# Side-chain preferences of a minibinder against a SpoIIAA-like protein

The binder covers a largely hydrophobic, helical surface on a SpoIIAA-like protein from Gammaproteobacteria. Methionines, leucines and aromatic residues make up much of this patch, with a few polar and charged side chains among them.

Target sequence: MLSIKKNGKNRLDIDFSGDLNGTEMEKALDDFVARSQDIEEGRMLYRIRDFHLPSFGAMMIKLSRIPELLRTMGHYDRVALLTDTDWLQTAAELEGKLFPGLDIKAFDLDEEDEAEAWLVQGVAQPA

The starting design is an 81-residue minibinder that meets this surface with its helices 1 and 3.

Starting sequence: SEEEEREERKLGKLYDLYVAGMALIALAPVDLERARRKYRRLRRRFEEFEDEFDEDDEDDRFYRRFFRRFLDLLEEFLEEQ

Predicted structure:
Amino acid sequence: MLSIKKNGKNRLDIDFSGDLNGTEMEKALDDFVARSQDIEEGRMLYRIRDFHLPSFGAMMIKLSRIPELLRTMGHYDRVALLTDTDWLQTAAELEGKLFPGLDIKAFDLDEEDEAEAWLVQGVAQPA
Amino acid sequence: SEEEEREERKLGKLYDLYVAGMALIALAPVDLERARRKYRRLRRRFEEFEDEFDEDDEDDRFYRRFFRRFLDLLEEFLEEQ
């Protein structure tokens, strides 16, 4: 199950549970790329509730599109990952170091308020 | 075609490398020495595989650099444990 929603200007919220096949992965990546085009200094909230390793076909699609994904991630400054899976938290923060100019920080599923507070730091406020 | 089959094998090896690398992160708190041994084997496999990258292909140059960086970050993580 995958949901991608814009939540205000320059904010994308992603909710993921389970797994994706190759067709679902390709559609999800197309949707993500399209919705990111008008985002600048973006913030992303990414929730993973019930993670399963992607199918071989889905992972092959993701790997073949990594250069495009790197360019698309340039629209974002911060990603907050919510998950209760410890190794996935560590993996995501390590993965963030592969993307220049992007910070990924992981939080437990019950730490949504903390994640939100971190995510909105540096957003300009009207005087 | 034979070209398409070669590309699929290359991406399959990169898939195996990435999944195995992520699995080391899960293994480290359970058995760090085993994770370090698996890391050394994984890095050796990548170095043997590097000859399949075409320096004239932009995507191949990207994948080689990307996965080298991934392996370097894994090494740092394992050393910090």

All structures, and all effects of mutations on binding, are computed rather than measured. Each trial mutates the best design so far, called the parent, and is compared with it.

## Contacts along helices 1 and 3

Trial 1 makes Y15V in binder helix 1, where the tyrosine lies against target F56, M59 and L63. Predicted affinity increases greatly, and the mutant becomes the parent. Valine keeps these partners and adds target M60. Elsewhere, binder L11 and F67 reach target L63, and binder Y63 reaches target P67. The smaller side chain probably lets both helices settle closer to the surface.

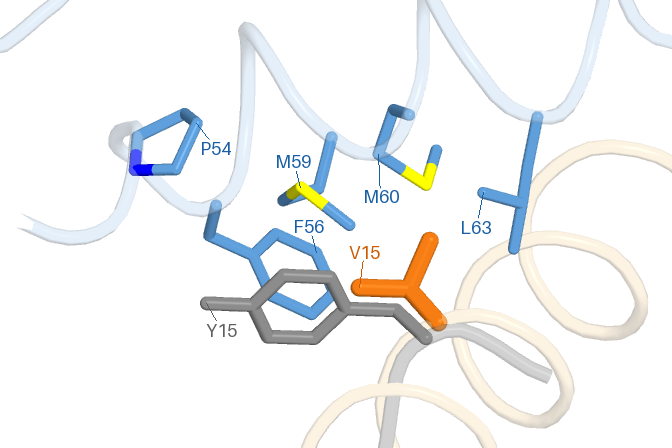
Y15V among target F56, M59, M60 and L63, with the old side chain in gray, the new one in orange and target residues in blue. Each close-up shows one of several predicted models, with close polar atoms joined by dashes; a bond that most other predictions lack is treated as absent in the text.

Trial 2 makes Y63M in helix 3. This tyrosine hydrogen-bonds to the backbone of target L63 and S64 and rests against target L63 and P67. The mutant ranks far worse. Methionine only grazes target L63 and I66, although binder F66 gains contact with target L70. Loss of both the hydrogen bonds and the ring's packing is the likely cause.

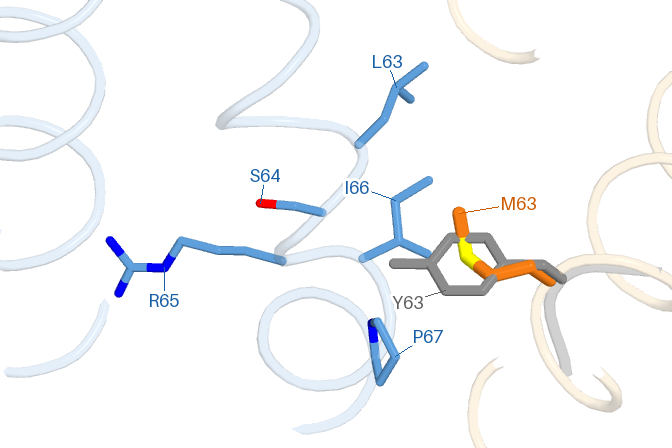
Y63M beside target L63, S64, I66 and P67.

In trial 3, I25F replaces a helix 1 isoleucine that contacts target W87, T90 and A91. The modelled interface deteriorates sharply. Phenylalanine retains those neighbors and adds target L94, but binder Y63 loses target P67. The ring may be too bulky here, shifting the binder at a cost to contacts elsewhere.

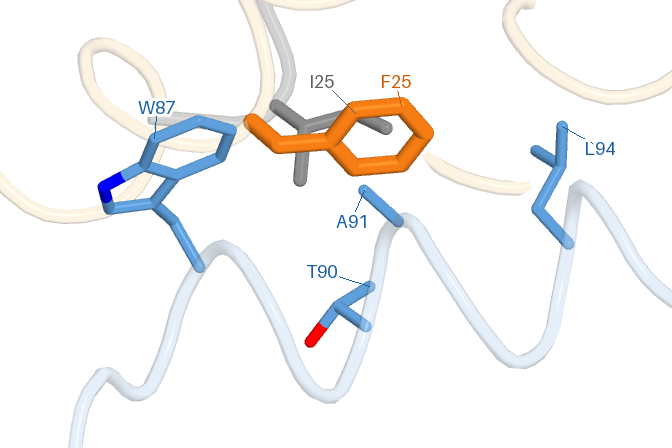
I25F with target W87, T90, A91 and L94.

Trial 4 combines G12M and Y63L. The helix 1 glycine scarcely meets target F56 and M60, while the tyrosine holds the target backbone at L63 and S64. The pair is predicted to be strongly deleterious. Methionine now lies against target F56 and M60, and leucine contacts target I66 without any hydrogen bond. Losing the tyrosine is a plausible cause, given trial 2, but this trial does not separate the mutations.

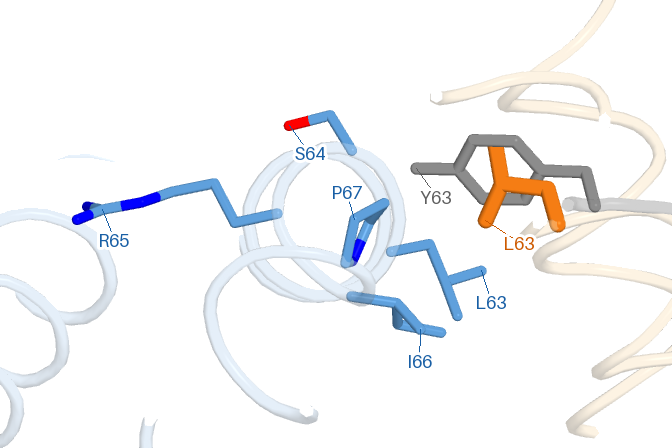
Y63L near target L63, S64, I66 and P67.

Trial 5 tests V15M, at the valine that sits among target F56, M59, M60 and L63. Predicted affinity decreases greatly. Methionine touches the same residues, yet binder Y18 loses target M59 and binder I25 loses target W87. A longer side chain may prop helix 1 away from the target, as the original tyrosine seems to do.

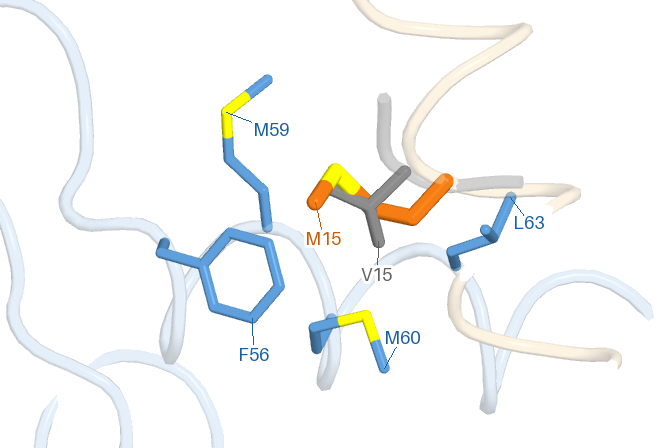
V15M against target F56, M59, M60 and L63.

Trial 6 introduces L73Q in helix 3, where leucine meets target L94, K97 and L98. The mutation is predicted to weaken binding substantially. Glutamine keeps target L94 and K97 but not L98, and binder Y63 loses target P67. Binder F66 gains target L70, and binder R69 gains a hydrogen bond to the backbone of target L98. These gains apparently cannot offset placing a polar amide on a mostly nonpolar patch.

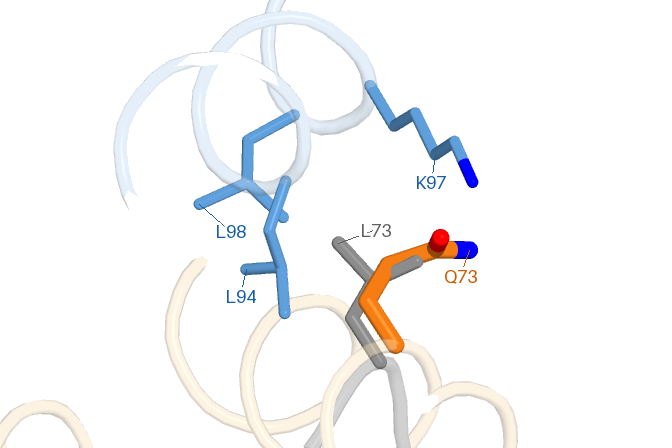
L73Q alongside target L94, K97 and L98.

## The binding face of helix 1

Trial 7 makes V15L, again replacing the valine that contacts target F56, M59, M60 and L63. The design ranks worse. Leucine misses target L63, and binder Y18 loses both its contact with target M59 and its hydrogen bond to target E95. With tyrosine, methionine and leucine all behind valine, the site appears to favor a compact side chain.

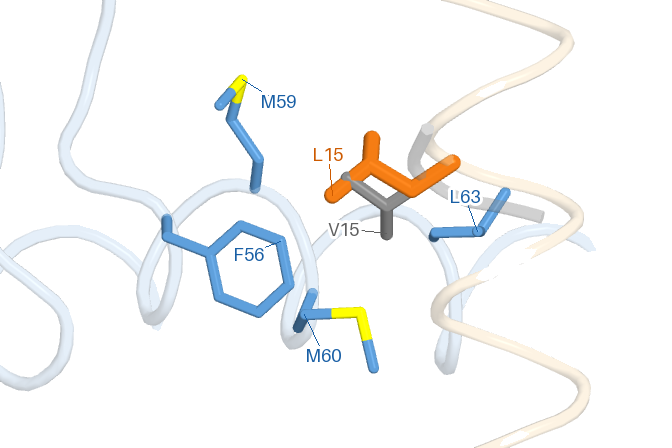
V15L among target F56, M59, M60 and L63.

In trial 8, I25L changes the branching of the residue that rests on target W87, T90 and A91. Predicted affinity decreases. Leucine retains target T90 and A91 but loses W87, and binder Y63 parts from target P67. Because the two side chains are isomers, the difference probably lies in shape.

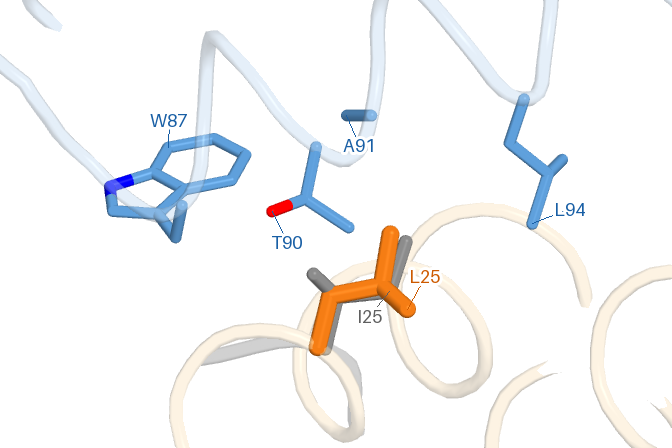
I25L next to target W87, T90, A91 and L94.

Trial 9 shortens the same isoleucine, the partner of target W87, T90 and A91, with I25V. The mutation is predicted to be deleterious. Valine also keeps target T90 and A91 and loses W87. It shares isoleucine's branching near the backbone, so isoleucine's extra carbon seems necessary to reach the tryptophan.

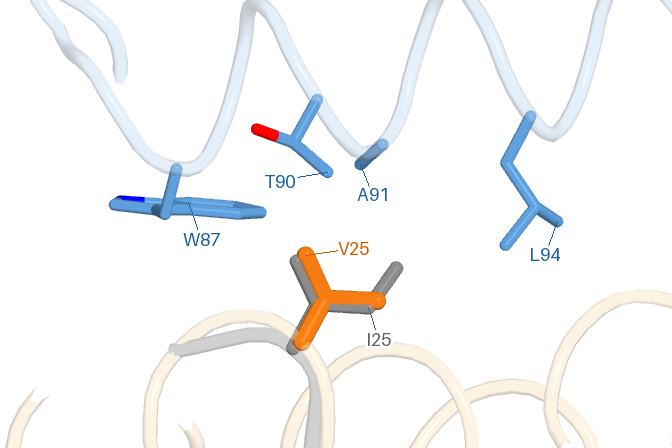
I25V facing target W87, T90, A91 and L94.

Trial 10 makes A26F at the adjacent alanine, which touches target W87. The modelled interface deteriorates. Phenylalanine contacts the tryptophan too, but binder I25 no longer does. The ring may simply displace a neighbor that already fits well.

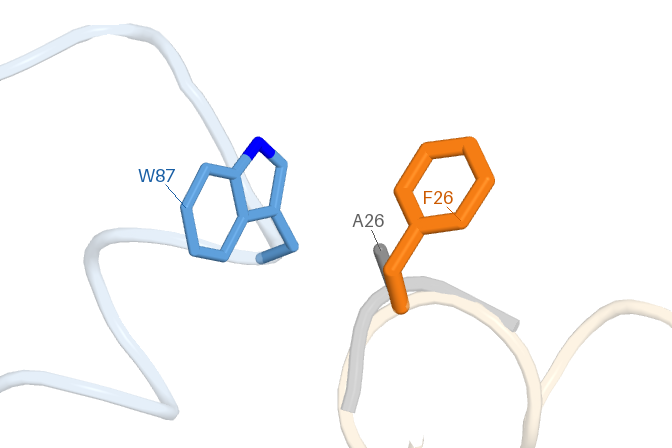
A26F beside target W87.

Trial 11 tests M22L, at a helix 1 methionine that lies against target A91. The mutation is predicted to be roughly neutral, and the parent is retained. Leucine makes only glancing contact with target L53, W87 and A91, which suggests that the methionine's packing contributes little.

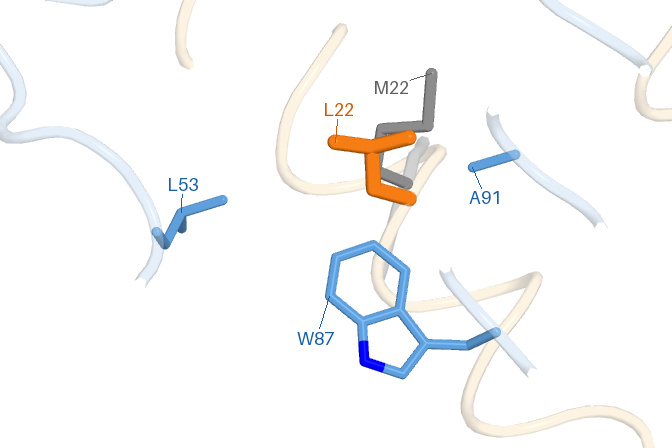
M22L with target L53, W87 and A91.

Trial 12 pairs Y18N with I25L. Binder Y18 contacts target M59 and L63 and hydrogen-bonds to target E95, while binder I25 meets target W87, T90 and A91. The double mutant ranks far worse. It cannot be placed reliably on the target, so no contacts are available to explain the result. I25L alone is unfavorable in trial 8, and removing the tyrosine plausibly adds to that cost.

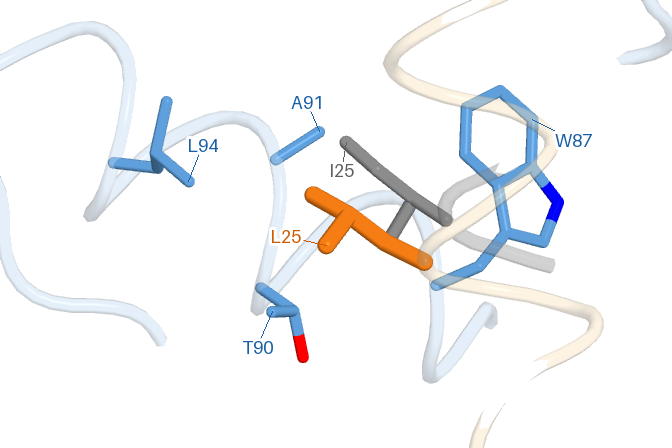
I25L shown with target W87, T90, A91 and L94.

## Around target E95 and F56

Trial 13 combines M22Q in helix 1 with F70L in helix 3. The methionine contacts target A91, and the phenylalanine contacts target L94 and L98. The modelled interface improves, and both mutations are carried forward. Glutamine lies against target W87 and hydrogen-bonds to target E95, leucine keeps target L98, and binder F66 gains target L70. A new polar partner for the glutamate is a plausible benefit, but neither mutation is tested alone.

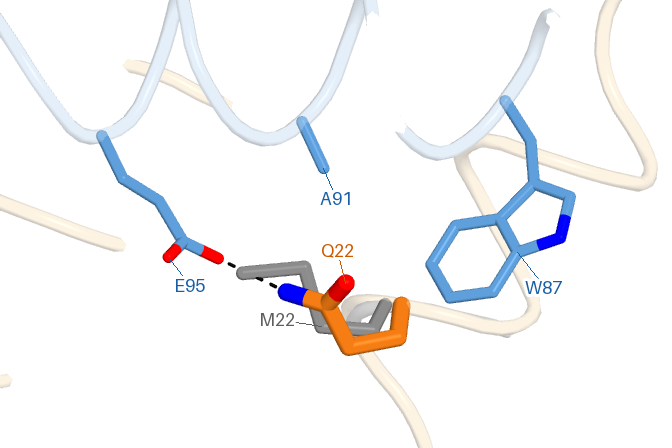
M22Q near target W87, A91 and E95.

Trial 14 makes G12Y and V15Y. The glycine only skims target F56 and M60, whereas the valine contacts target F56, M59, M60 and L63. Predicted affinity decreases sharply. Binder Y12 reaches target F56, and binder Y15 resumes its starting contacts, without target M60. Renewed crowding at position 15 would agree with trial 1, although the contribution of G12Y is unresolved.

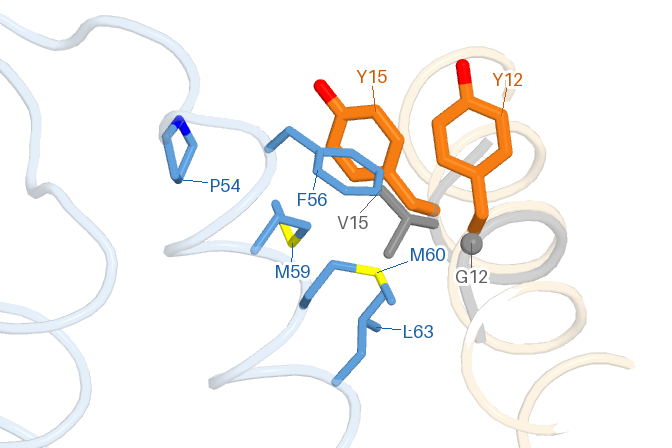
G12Y and V15Y with target F56, M59, M60 and L63.

In trial 15, Q22N shortens the glutamine that touches target W87 and hydrogen-bonds to target E95. The mutation is predicted to strengthen binding and passes into the parent. Asparagine preserves both interactions, and binder L70 now contacts target E95. The shorter amide may make the same hydrogen bond with less flexibility to lose, while allowing helix 3 a closer approach.

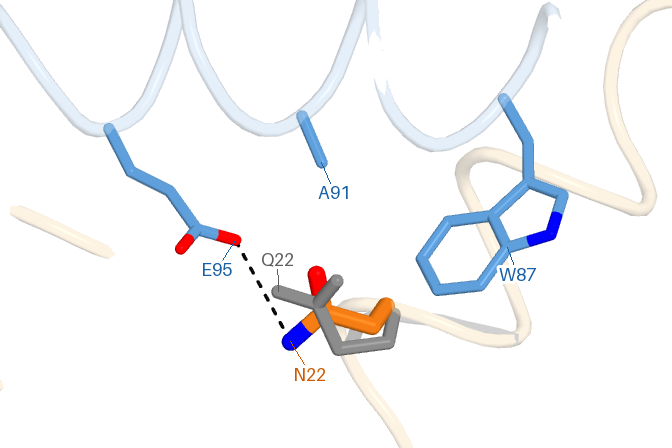
Q22N beside target W87, A91 and E95.

## The binding face of helix 3

Trial 16 makes Y63L alone. In this parent, the tyrosine contacts target L63, I66 and P67 and hydrogen-bonds to the backbone of target L63 and S64. The modelled interface deteriorates severely. Leucine merely brushes target L63. Together with Y63M, this suggests that hydrophobicity cannot replace a ring that carries a hydroxyl to the target backbone.

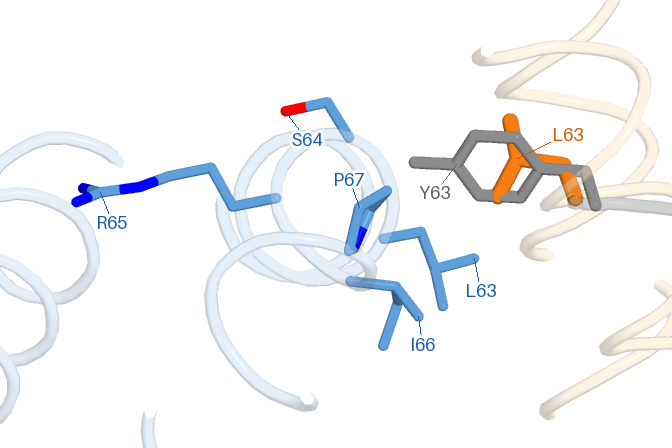
Y63L against target L63, S64, I66 and P67.

Trial 17 tests L73F, at the leucine lying on target L94, K97 and L98. The mutant ranks far worse. Phenylalanine has the same partners, so the contacts do not explain the result. Since glutamine also fares poorly, the site may require both the shape and the nonpolar character of leucine.

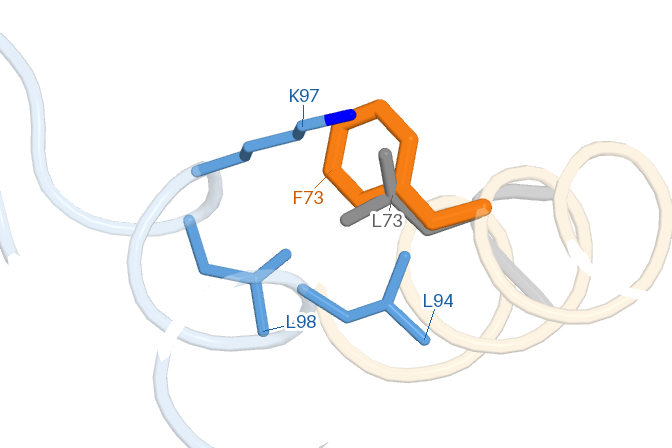
L73F among target L94, K97 and L98.

Trial 18 combines L70K and L73F. Binder L70 contacts target E95 and L98, and binder L73 contacts target L94, K97 and L98. Together the mutations are predicted to weaken binding greatly. Lysine forms a salt bridge with target E95 and keeps L98, while phenylalanine loses target L94. Binder Y18 gains a hydrogen bond to target K62, but binder N22 loses its bond to target E95. The lysine may compete for the glutamate, although L73F alone is costly enough that the lysine's own effect remains unknown.

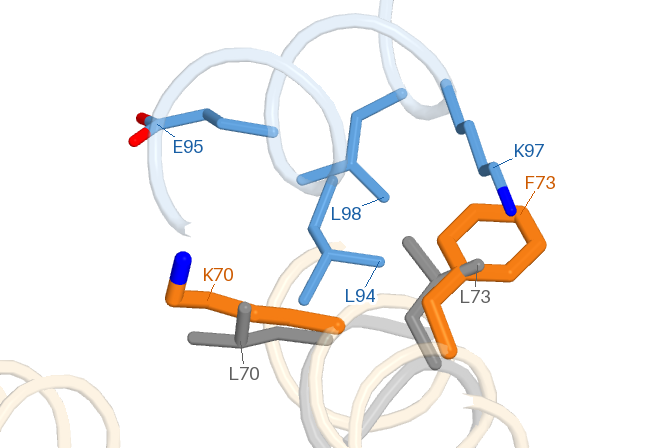
L70K and L73F with target L94, E95, K97 and L98.

## The interface as a whole

The best design comes from trial 15 and carries Y15V, M22N and F70L relative to the start. It ranks far better than the starting design, and its interface is predicted with confidence.

Final sequence: SEEEEREERKLGKLVDLYVAGNALIALAPVDLERARRKYRRLRRRFEEFEDEFDEDDEDDRFYRRFFRRLLDLLEEFLEEQ

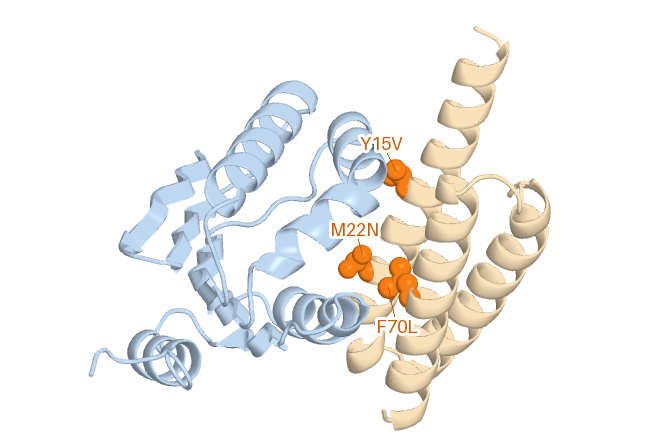
The final complex, with the target in pale blue, the binder in pale orange and the side chains that differ from the start as orange spheres.

On binder helix 1, the predictions favor a compact valine at position 15, against target F56, M59, M60 and L63, and an isoleucine at 25, against target W87, T90 and A91, with a small neighbor at 26. Between these nonpolar sites, a short amide at 22 joins binder Y18 in hydrogen-bonding to target E95.

On helix 3, they favor tyrosine at 63, bonded to the backbone of target L63 and S64, and leucine at 73, against target L94, K97 and L98. Leucine at binder position 70 is compatible with this arrangement, though its separate benefit is unknown. Binder F62, F66, F67 and F77 supply further hydrophobic contacts that no trial varies.

The predictions disfavor extra bulk at binder positions 15, 25, 26 and 73, a shorter or differently branched residue at 25, a polar amide at 73, and aliphatic replacements for Y63. An added contact often coincides with a loss elsewhere, so the favored side chains are those that fit their own site while leaving their neighbors' interactions intact.